Designing a minibinder for a Diaporthales serine hydrolase domain-containing protein

A surface that mixes aromatic rings with charged side chains asks two things of a binder: cover the rings with nonpolar atoms, and leave nearby charges either a partner or access to water. The target here, a serine hydrolase domain-containing protein from Diaporthales, presents such a surface to a 63-residue helical minibinder. All structures and outcomes below are computed predictions, untested by experiment.

Target sequence: MGKPKILCLHGGGTNPDIHQFQSRKLNILIDRKYDLVTPKGIIDCGAGPGMLPFFEGSDFAQWIWDGKGNEEWNNNHEVEHEEWADLPKLVDIYHKQGPFVGIIAFSQGAKVGMHLVKWLQENEPDDALKFFVLICCTSPFRGKRQPGEPGVPAAESITIPSLHLIAEKDEWHNQGEIIVKCFKDPVVIRSQEGHHMPMDNGLNKKIVEFVNQRAAA

Starting binder sequence: SKDIKEAFKLLREIKKAKGLNPHREKLYDKLKAVVDKIDNKKIQEMLKDAVKDVKEDIEKDLK

Here is the predicted structure of the unmutated complex.
């Protein structure tokens, strides 16, 4: 039997290779014990924030339409609907590439991962998923709606064990604060980093402790 | 740009060769050489950090 699988969801305007590189400080702590599966987002797009010039020429992708690239990210006003139309495509990926013991997701990937987890809770309550790690999660409607408003899960309505990393220098950290409220008994870690996967060894060790604890339960 | 693409290719190959240390060590040497050629200092420093992580991971397999 192979290693337990973790579904890894990259941010908008990146791709699996970029995400694996940017996650390397975390990944090297867990990839001997877990199979880290990083599918490509379902929508081709331009480069996300901070990708150029380093990753020029890459094939960029996203999960939900937030714009074509840096300039359009901030102009993307109503692409998100109260129901995400492409959720079935992520559910299909989840089933075909699983089973998964957990999800580790970044930014837009964490937002759509929340939609997936909520759907699983409602439709497949016997699914084996044990934990959800949300790193710099963005929120539906860019932080303009609170828990329980249309398109945002009600307060404490998502019961899977969760860890949320909120980076204080992330310009969108307030969106992560909203999402924390949607989970029952969340673990919250705050850092002085920006909008990226954690680089600090102490932060990554805390994430690893959570992952190992939940995967064993 | 060409050297940057090669560096990422080598990083992927090293990940796939986990558990095959003589092969990973050969790829590591190639990676280090390619990264040393990169002109953009900011990208080079980022990749040098990744080279360090690879070396540490290889050393973990030797124990």
């Amino acid at each position: 039997m192979g290693k337990p699988k973790i579904l890894c969801l990259h941010g908008g305007g990146t791709n699996p290779d970029i995400h694996q590189f940017q996650s390397r400080k975390l990944n090297i702590l867990i990839d001997r014990k877990y199979d880290l599966v990083t599918p490509k987002g379902i929508i081709d797009c331009g480069a996300g924030p901070g990708m150029l010039p380093f990753f020029e020429g890459s094939d960029f992708a996203q999960w939900i339409w937030d714009g074509k690239g840096n300039e359009e990210w901030n102009n993307n006003h109503e692409v998100e609907h109260e129901e995400w139309a492409d959720l079935p495509k992520l559910v299909d990926i989840y089933h075909k590439q699983g089973p998964f013991v957990g999800i580790i997701a970044f930014s837009q990937g964490a937002k759509v991962g929340m939609h997936l987890v909520k759907w699983l809770q409602e439709n497949e309550p016997d699914d084996a998923l044990k934990f959800f790690v949300l790193i710099c999660c963005t929120s539906p409607f860019r932080g303009k709606r609170q828990p329980g408003e249309p398109g945002v899960p009600a307060a404490e309505s998502i019961t899977i064990p969760s860890l949320h990393l909120i980076a204080e220098k992330d310009e969108w950290h307030n969106q992560g604060e909203i999402i924390v409220k949607c989970f029952k008994d969340p673990v919250v870690i705050r850092s002085q980093e920006g909008h990226h996967m954690p680089m600090d060894n102490g932060l990554n060790k805390k994430i690893v402790e959570f992952v190992n604890q939940r995967a064993a339960a | 740009s060409k050297d940057i693409k090669e560096a990422f290719k080598l990083l992927r190959e090293i990940k796939k060769a986990k558990g095959l240390n003589p092969h990973r060590e050969k790829l590591y040497d190639k990676l280090k050489a390619v990264v040393d050629k990169i002109d953009n200092k900011k990208i080079q420093e980022m990749l040098k950090d990744a080279v360090k992580d690879v070396k540490e991971d290889i050393e973990k397999d030797l124990k």

At the start, the binder's first and third helices gather around the target's helical F21 and its loop residues F54 and F55. Binder D49 and D53 form salt bridges with target R24 and K25, and binder D61 pairs with target R32. Every replacement is in the binder, and each mutant is built on and compared with the baseline, the best design up to that point.

1. I4L+A50V is a poorer predicted binder. In the baseline, binder I4 only grazes target F54, while A50, on the third helix, sits against target F21 and R24. The mutant cannot be placed reliably on the target, so its contacts are unknown. Valine may crowd the alanine's space, but this pair cannot separate the two replacements. The starting design remains the baseline.

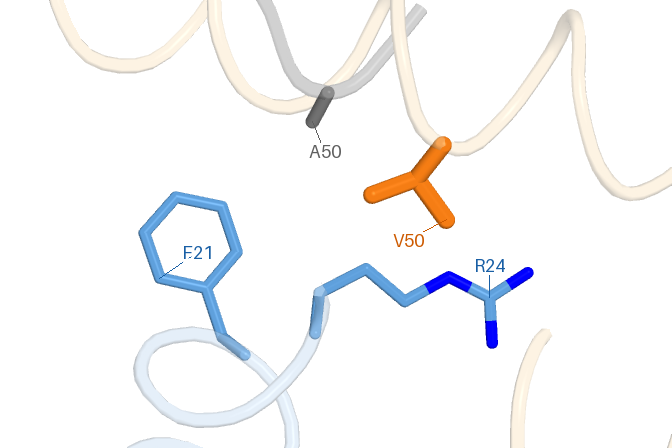
A50V beside target F21 and R24, with the old side chain in gray, the new one in orange and target residues in blue. Only one of the repeated predictions is pictured each time, with dashes for its possible hydrogen bonds; a bond that most other predictions lack is treated as absent in the text.

2. M46F+D57E is predicted to bind more weakly. Both replacements enlarge third-helix residues: M46 touches target F21, and D57 lies near the like charge of target D31. No dependable binding arrangement emerges. A rigid ring might fit less easily than flexible methionine, or the longer acid might be poorly placed. Neither is kept.

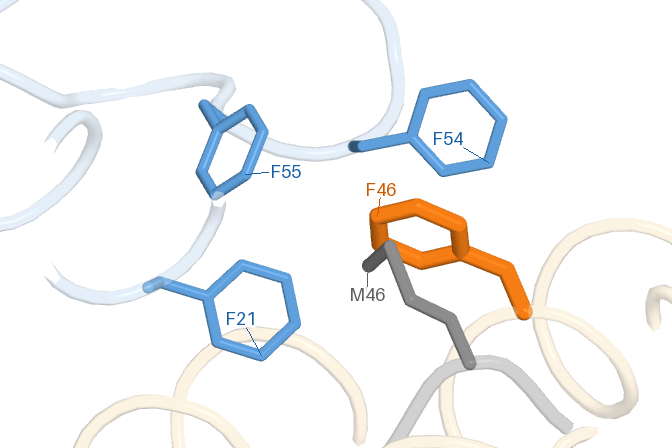
M46F with target F21, F54 and F55.

3. I4V+F8A leaves predicted binding about the same. On the first helix, binder F8 covers target F21 and F55, whereas alanine only brushes F54. Binder L47 also loses contact with F21, but V4 now rests against F54. That gain may offset the losses, and the ring at position 8 appears dispensable here. The baseline stays.

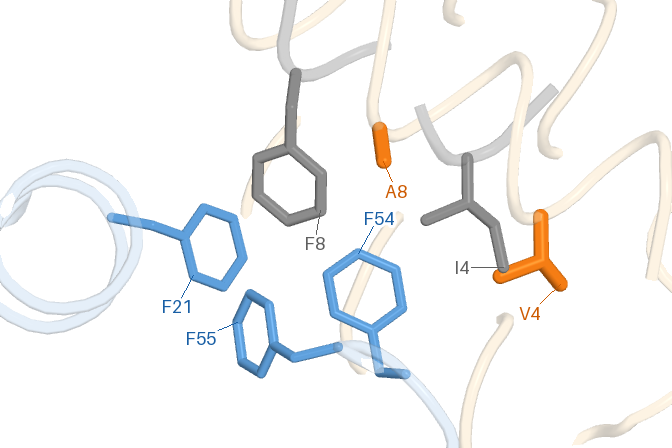
F8A and I4V near target F21, F54 and F55.

4. A50V alone gives a poorer predicted binder. As in the first mutant, the binder has no trustworthy placement, and this time valine is the only change. Alanine's methyl group lies against target F21 and R24, so the likely explanation is too little room for a branched side chain. Valine is also less favorable in a helix. A50 is retained.

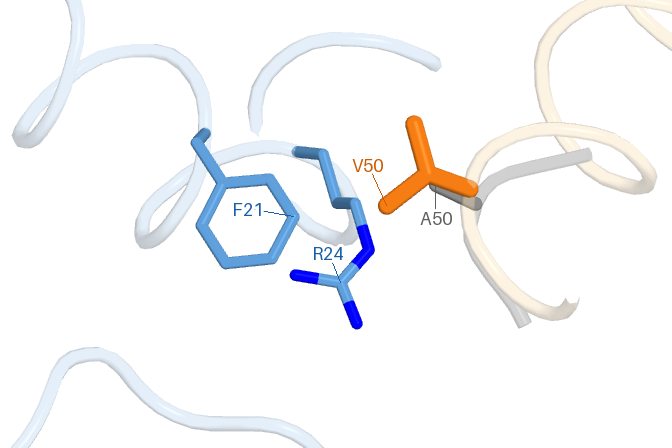
A50V next to target F21 and R24.

5. F8I+L11V is predicted to bind more tightly. Binder I8 keeps phenylalanine's contacts with target F21 and F55 and adds F54, while V11 still touches F21. Elsewhere, binder I4 meets F54, D53 leans on target R24, and K15 takes over from K18 in pairing with target D31. Binder K18 leaves target R32, and M46 leaves F21. The smaller side chains may let the helix settle differently, though neither earns separate credit. This becomes the baseline.

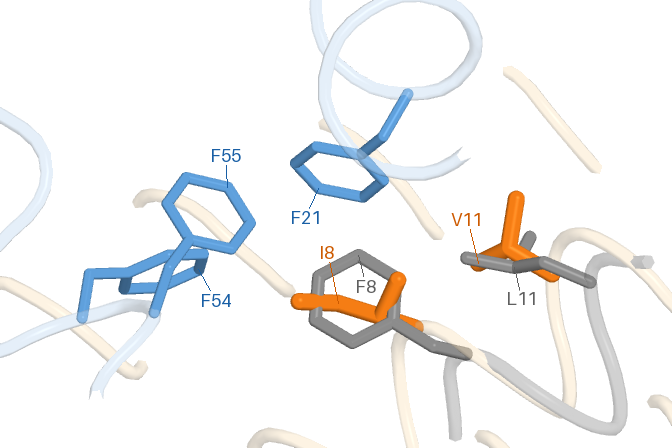
F8I and L11V with target F21, F54 and F55.

6. With I43M, predicted binding is essentially unchanged. Binder I43, on the third helix, touches target F54; methionine keeps that contact and reaches P53 too. Either nonpolar side chain seems able to cover this part of the loop, and the added reach brings no clear benefit. I43 stays.

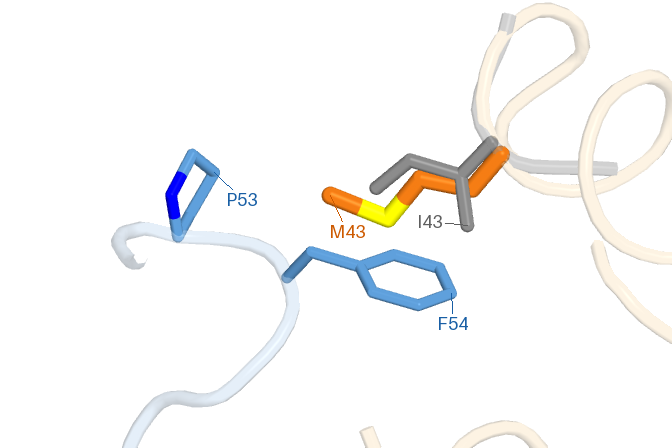
I43M beside target P53 and F54.

7. R12L makes a better predicted binder. Binder R12, on the first helix, forms a salt bridge with target D17. Leucine gives that up but still lies against D17 and also meets Q20. An exposed salt bridge often contributes little because water competes for both charges, so a compact, helix-friendly nonpolar group plausibly offers more here. L12 joins the baseline.

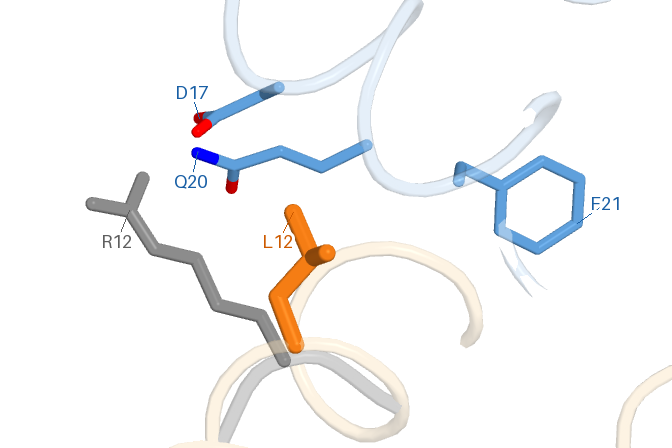
R12L with target D17, Q20 and F21.

8. L12K+K32Y is predicted to bind far more weakly. Binder L12 had covered target D17 and Q20, whereas K32, on the second helix, had no consistent target contact. The mutant's position on the target is uncertain. Restoring a positive charge at 12 may undo leucine's advantage, but an effect of tyrosine on the binder's fold cannot be excluded. Both are discarded.

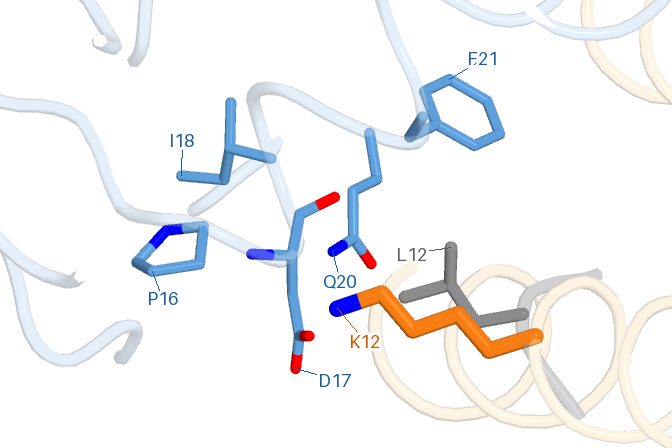
L12K, laid onto the earlier design's pose, near target D17, Q20 and F21.

9. E56L+K60D is a poorer predicted binder. Late in the third helix, binder E56 touches target I28 and K60 lies along target R32. Leucine makes no lasting contact, and the short aspartate scarcely reaches R32. The binder's own R24 also comes near that arginine. Lost packing and this repulsion may outweigh any attraction from the new acid. The baseline is unchanged.

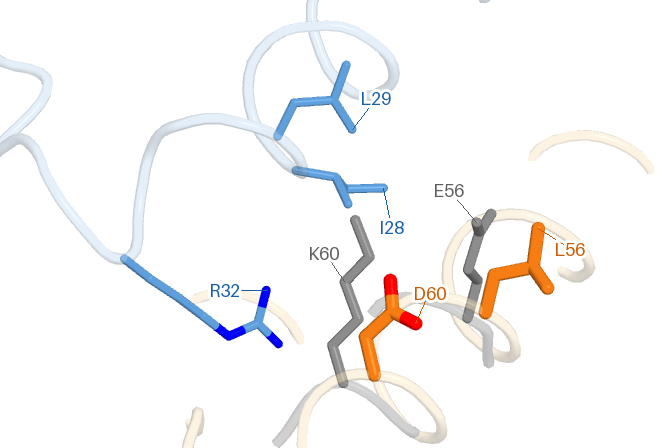
K60D and E56L near target I28, L29 and R32.

10. D57E on its own is predicted to bind much more weakly. In this baseline, binder D57 touches target I28 and holds R32 through a salt bridge and a backbone hydrogen bond. Glutamate loses both links to R32 while remaining near I28 and the repelling D31. Binder D53 also loses its packing against target R24, as K60 does against R32. One extra methylene apparently spoils the geometry despite preserving the charge. D57 stays.

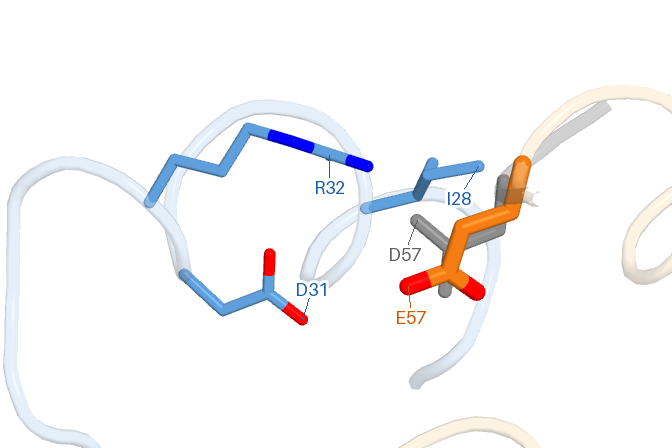
D57E among target I28, D31 and R32.

11. L12F+M46L gives a far poorer predicted binder. Binder F12 keeps contact with target D17 but trades Q20 for F21, while L46 touches target F54 just as methionine does in the baseline. The ring may be too bulky, or branching at 46 may fit badly, but these modest contact changes do not explain so large a drop. Neither replacement is adopted.

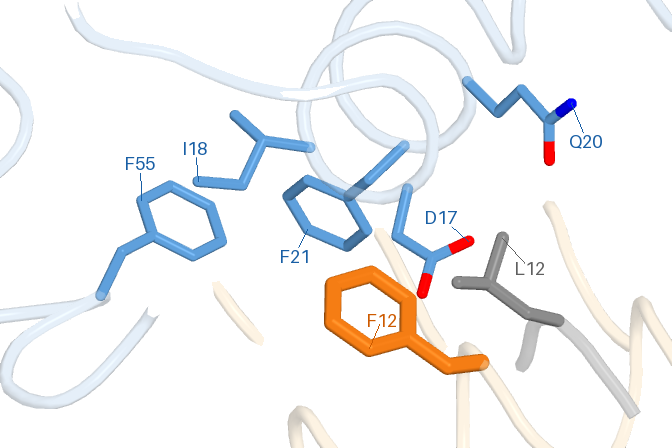
L12F near target D17, Q20 and F21.

12. I8R+K15M is a better predicted binder. Binder R8 preserves the contacts with target F21, F54 and F55 and adds a hydrogen bond to the F54 backbone; arginine can lay its long chain against rings while its tip donates hydrogen bonds. M15 rests on target R24, giving up lysine's salt bridge with target D31 but also its repulsion from R32. Binder K18 now touches D31 and K60 hydrogen-bonds to the target I28 backbone, although binder R24 approaches the like-charged R32. Either replacement could supply the gain, and both enter the baseline.

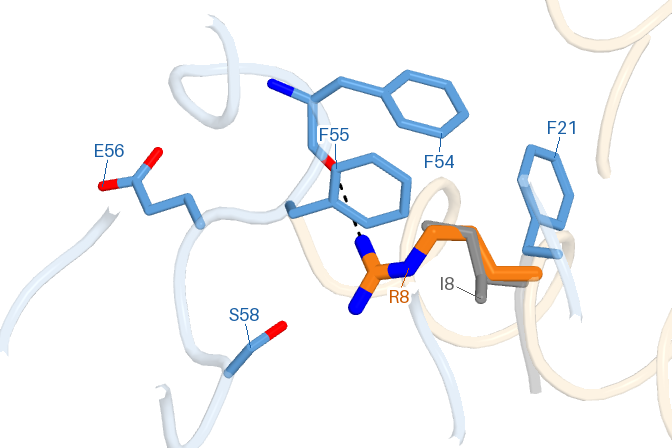
I8R with target F21, F54, F55 and E56.

13. Predicted binding holds about level with E45A+E56G. Neither third-helix position touches the target consistently, before or after the change. That probably explains why the design tolerates losing two acids, even with glycine's tendency to loosen a helix. The baseline carries on.

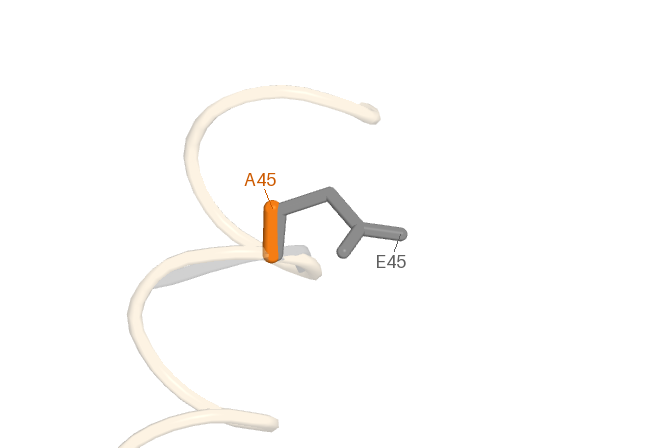
E45A, with no target residue close enough to be drawn.

14. I43M+K60E is neither a better nor a poorer predicted binder. Binder M43 touches target F54 as isoleucine does. E60 stays against target R32, removing lysine's repulsion but also its hydrogen bond to the target I28 backbone. These effects may roughly cancel, and the mutant is set aside.

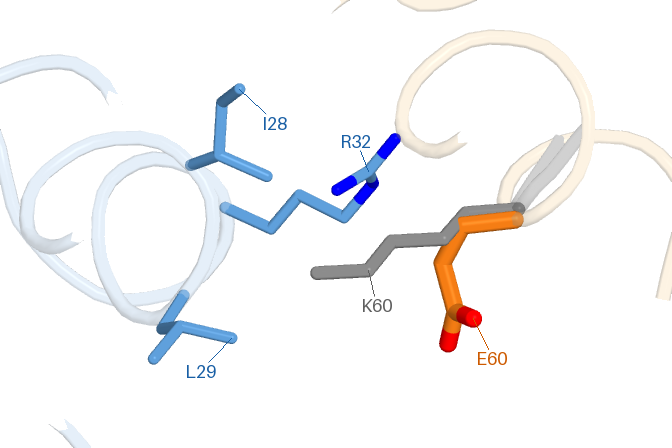
K60E beside target I28, L29 and R32.

15. L12N+D57Y is predicted to bind more weakly. Binder L12 now spans target D17, Q20 and F21; asparagine makes backbone-involving hydrogen bonds with D17 and Q20 but leaves F21, as does binder R8. Y57 lies against target I28, D31 and R32, hydrogen-bonds to D31 and keeps the backbone bond to R32, but forfeits the salt bridge. Binder K16 also reaches Q20. The new contacts seem not to repay the lost ring coverage and charge pairing, so the baseline stands.

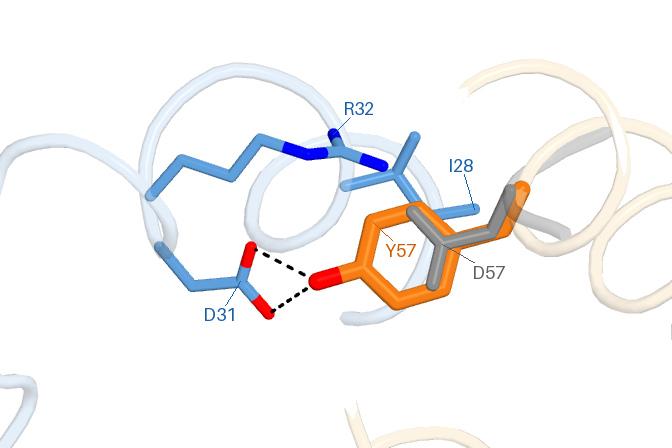
D57Y with target I28, D31 and R32.

16. R8N+L47F yields a poorer predicted binder. Binder N8 retains target F21 but loses F54, F55 and the backbone hydrogen bond. F47 touches target F21 and F54, as leucine does, while binder D53 no longer leans on target R24. Since alanine at 8 was tolerated in an earlier setting, shortness alone may not be the cause; asparagine's polarity or the added bulk at 47 could matter. Neither is kept.

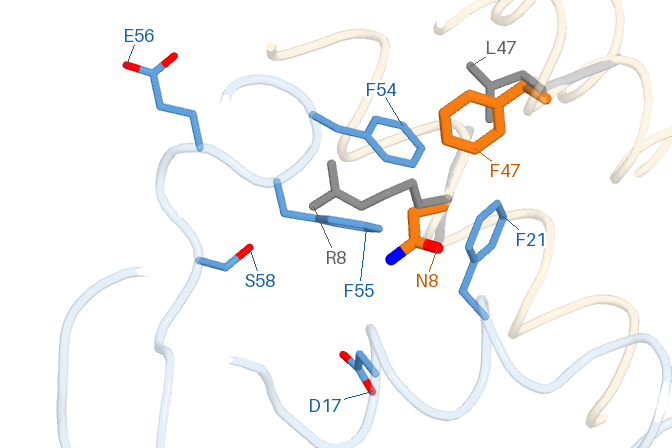
R8N and L47F around target F21, F54 and F55.

17. K60E by itself makes no appreciable difference to predicted binding. Glutamate again touches target R32 without forming a salt bridge, and the hydrogen bond to the target I28 backbone disappears. Either charge seems acceptable at binder position 60, perhaps because both side chains are long enough to lie along the arginine. K60 remains.

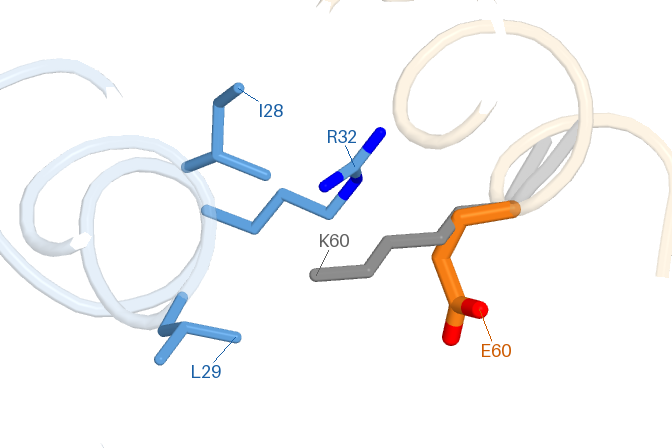
K60E near target I28, L29 and R32.

18. K5N+L12Y is predicted to bind far more weakly. Binder position 5 is peripheral, grazing target G57 as lysine and target E56 as asparagine. Y12 keeps only Q20, losing leucine's contacts with target D17 and F21. Together with the L12F mutant, this suggests that rings fit poorly at 12, though neither was tested alone and asparagine could weaken the first helix. The baseline is retained.

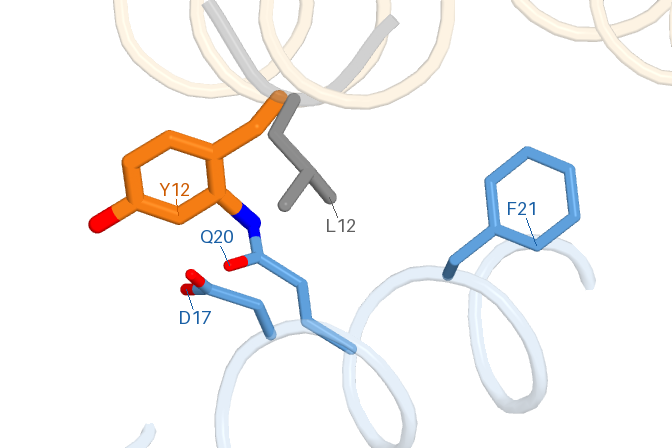
L12Y with target D17, Q20 and F21.

The best design overall is mutant 12, which differs from the start by F8R+L11V+R12L+K15M. It is a far better predicted binder, and its interface is modelled with confidence.

Final binder sequence: SKDIKEARKLVLEIMKAKGLNPHREKLYDKLKAVVDKIDNKKIQEMLKDAVKDVKEDIEKDLK

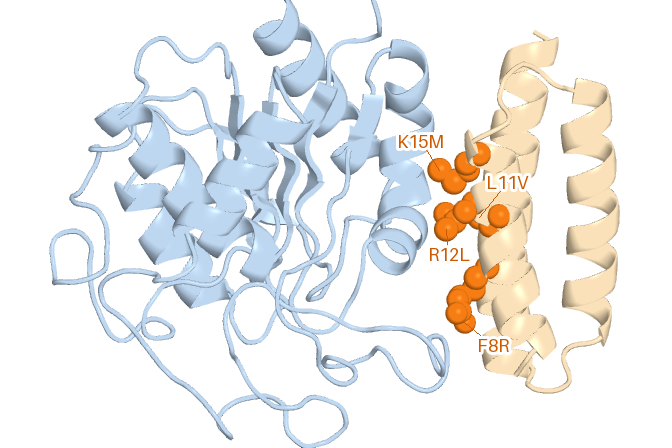
The whole final complex, with the target in pale blue, the binder in pale orange and side chains that differ from the start as orange spheres.

The predictions favor a binder that surrounds target F21, F54 and F55 with mostly aliphatic side chains, here I4, V11, I43, M46 and L47. Binder position 8 accepts several residues, and the best design uses an arginine that both covers the rings and hydrogen-bonds to the loop backbone. Position 12 does best with leucine against target D17, Q20 and F21. Methionine at 15, against target R24, belongs to the best combination but was never tested alone. Position 50 appears to need a side chain as small as alanine.

Along the target's basic stretch, the favored design places aspartates at binder positions 49 and 53 for target R24 and K25, and at 57 and 61 for target R32. Only 57 was varied among these, and there the predictions favor aspartate's short reach. Binder positions 43 and 60 allow some latitude, and 45 and 56 appear to contribute little in the best design. The predictions argue most directly against valine at 50 and glutamate at 57 and, less certainly because the replacements came in pairs, against aromatic or polar substitutes for leucine at 12.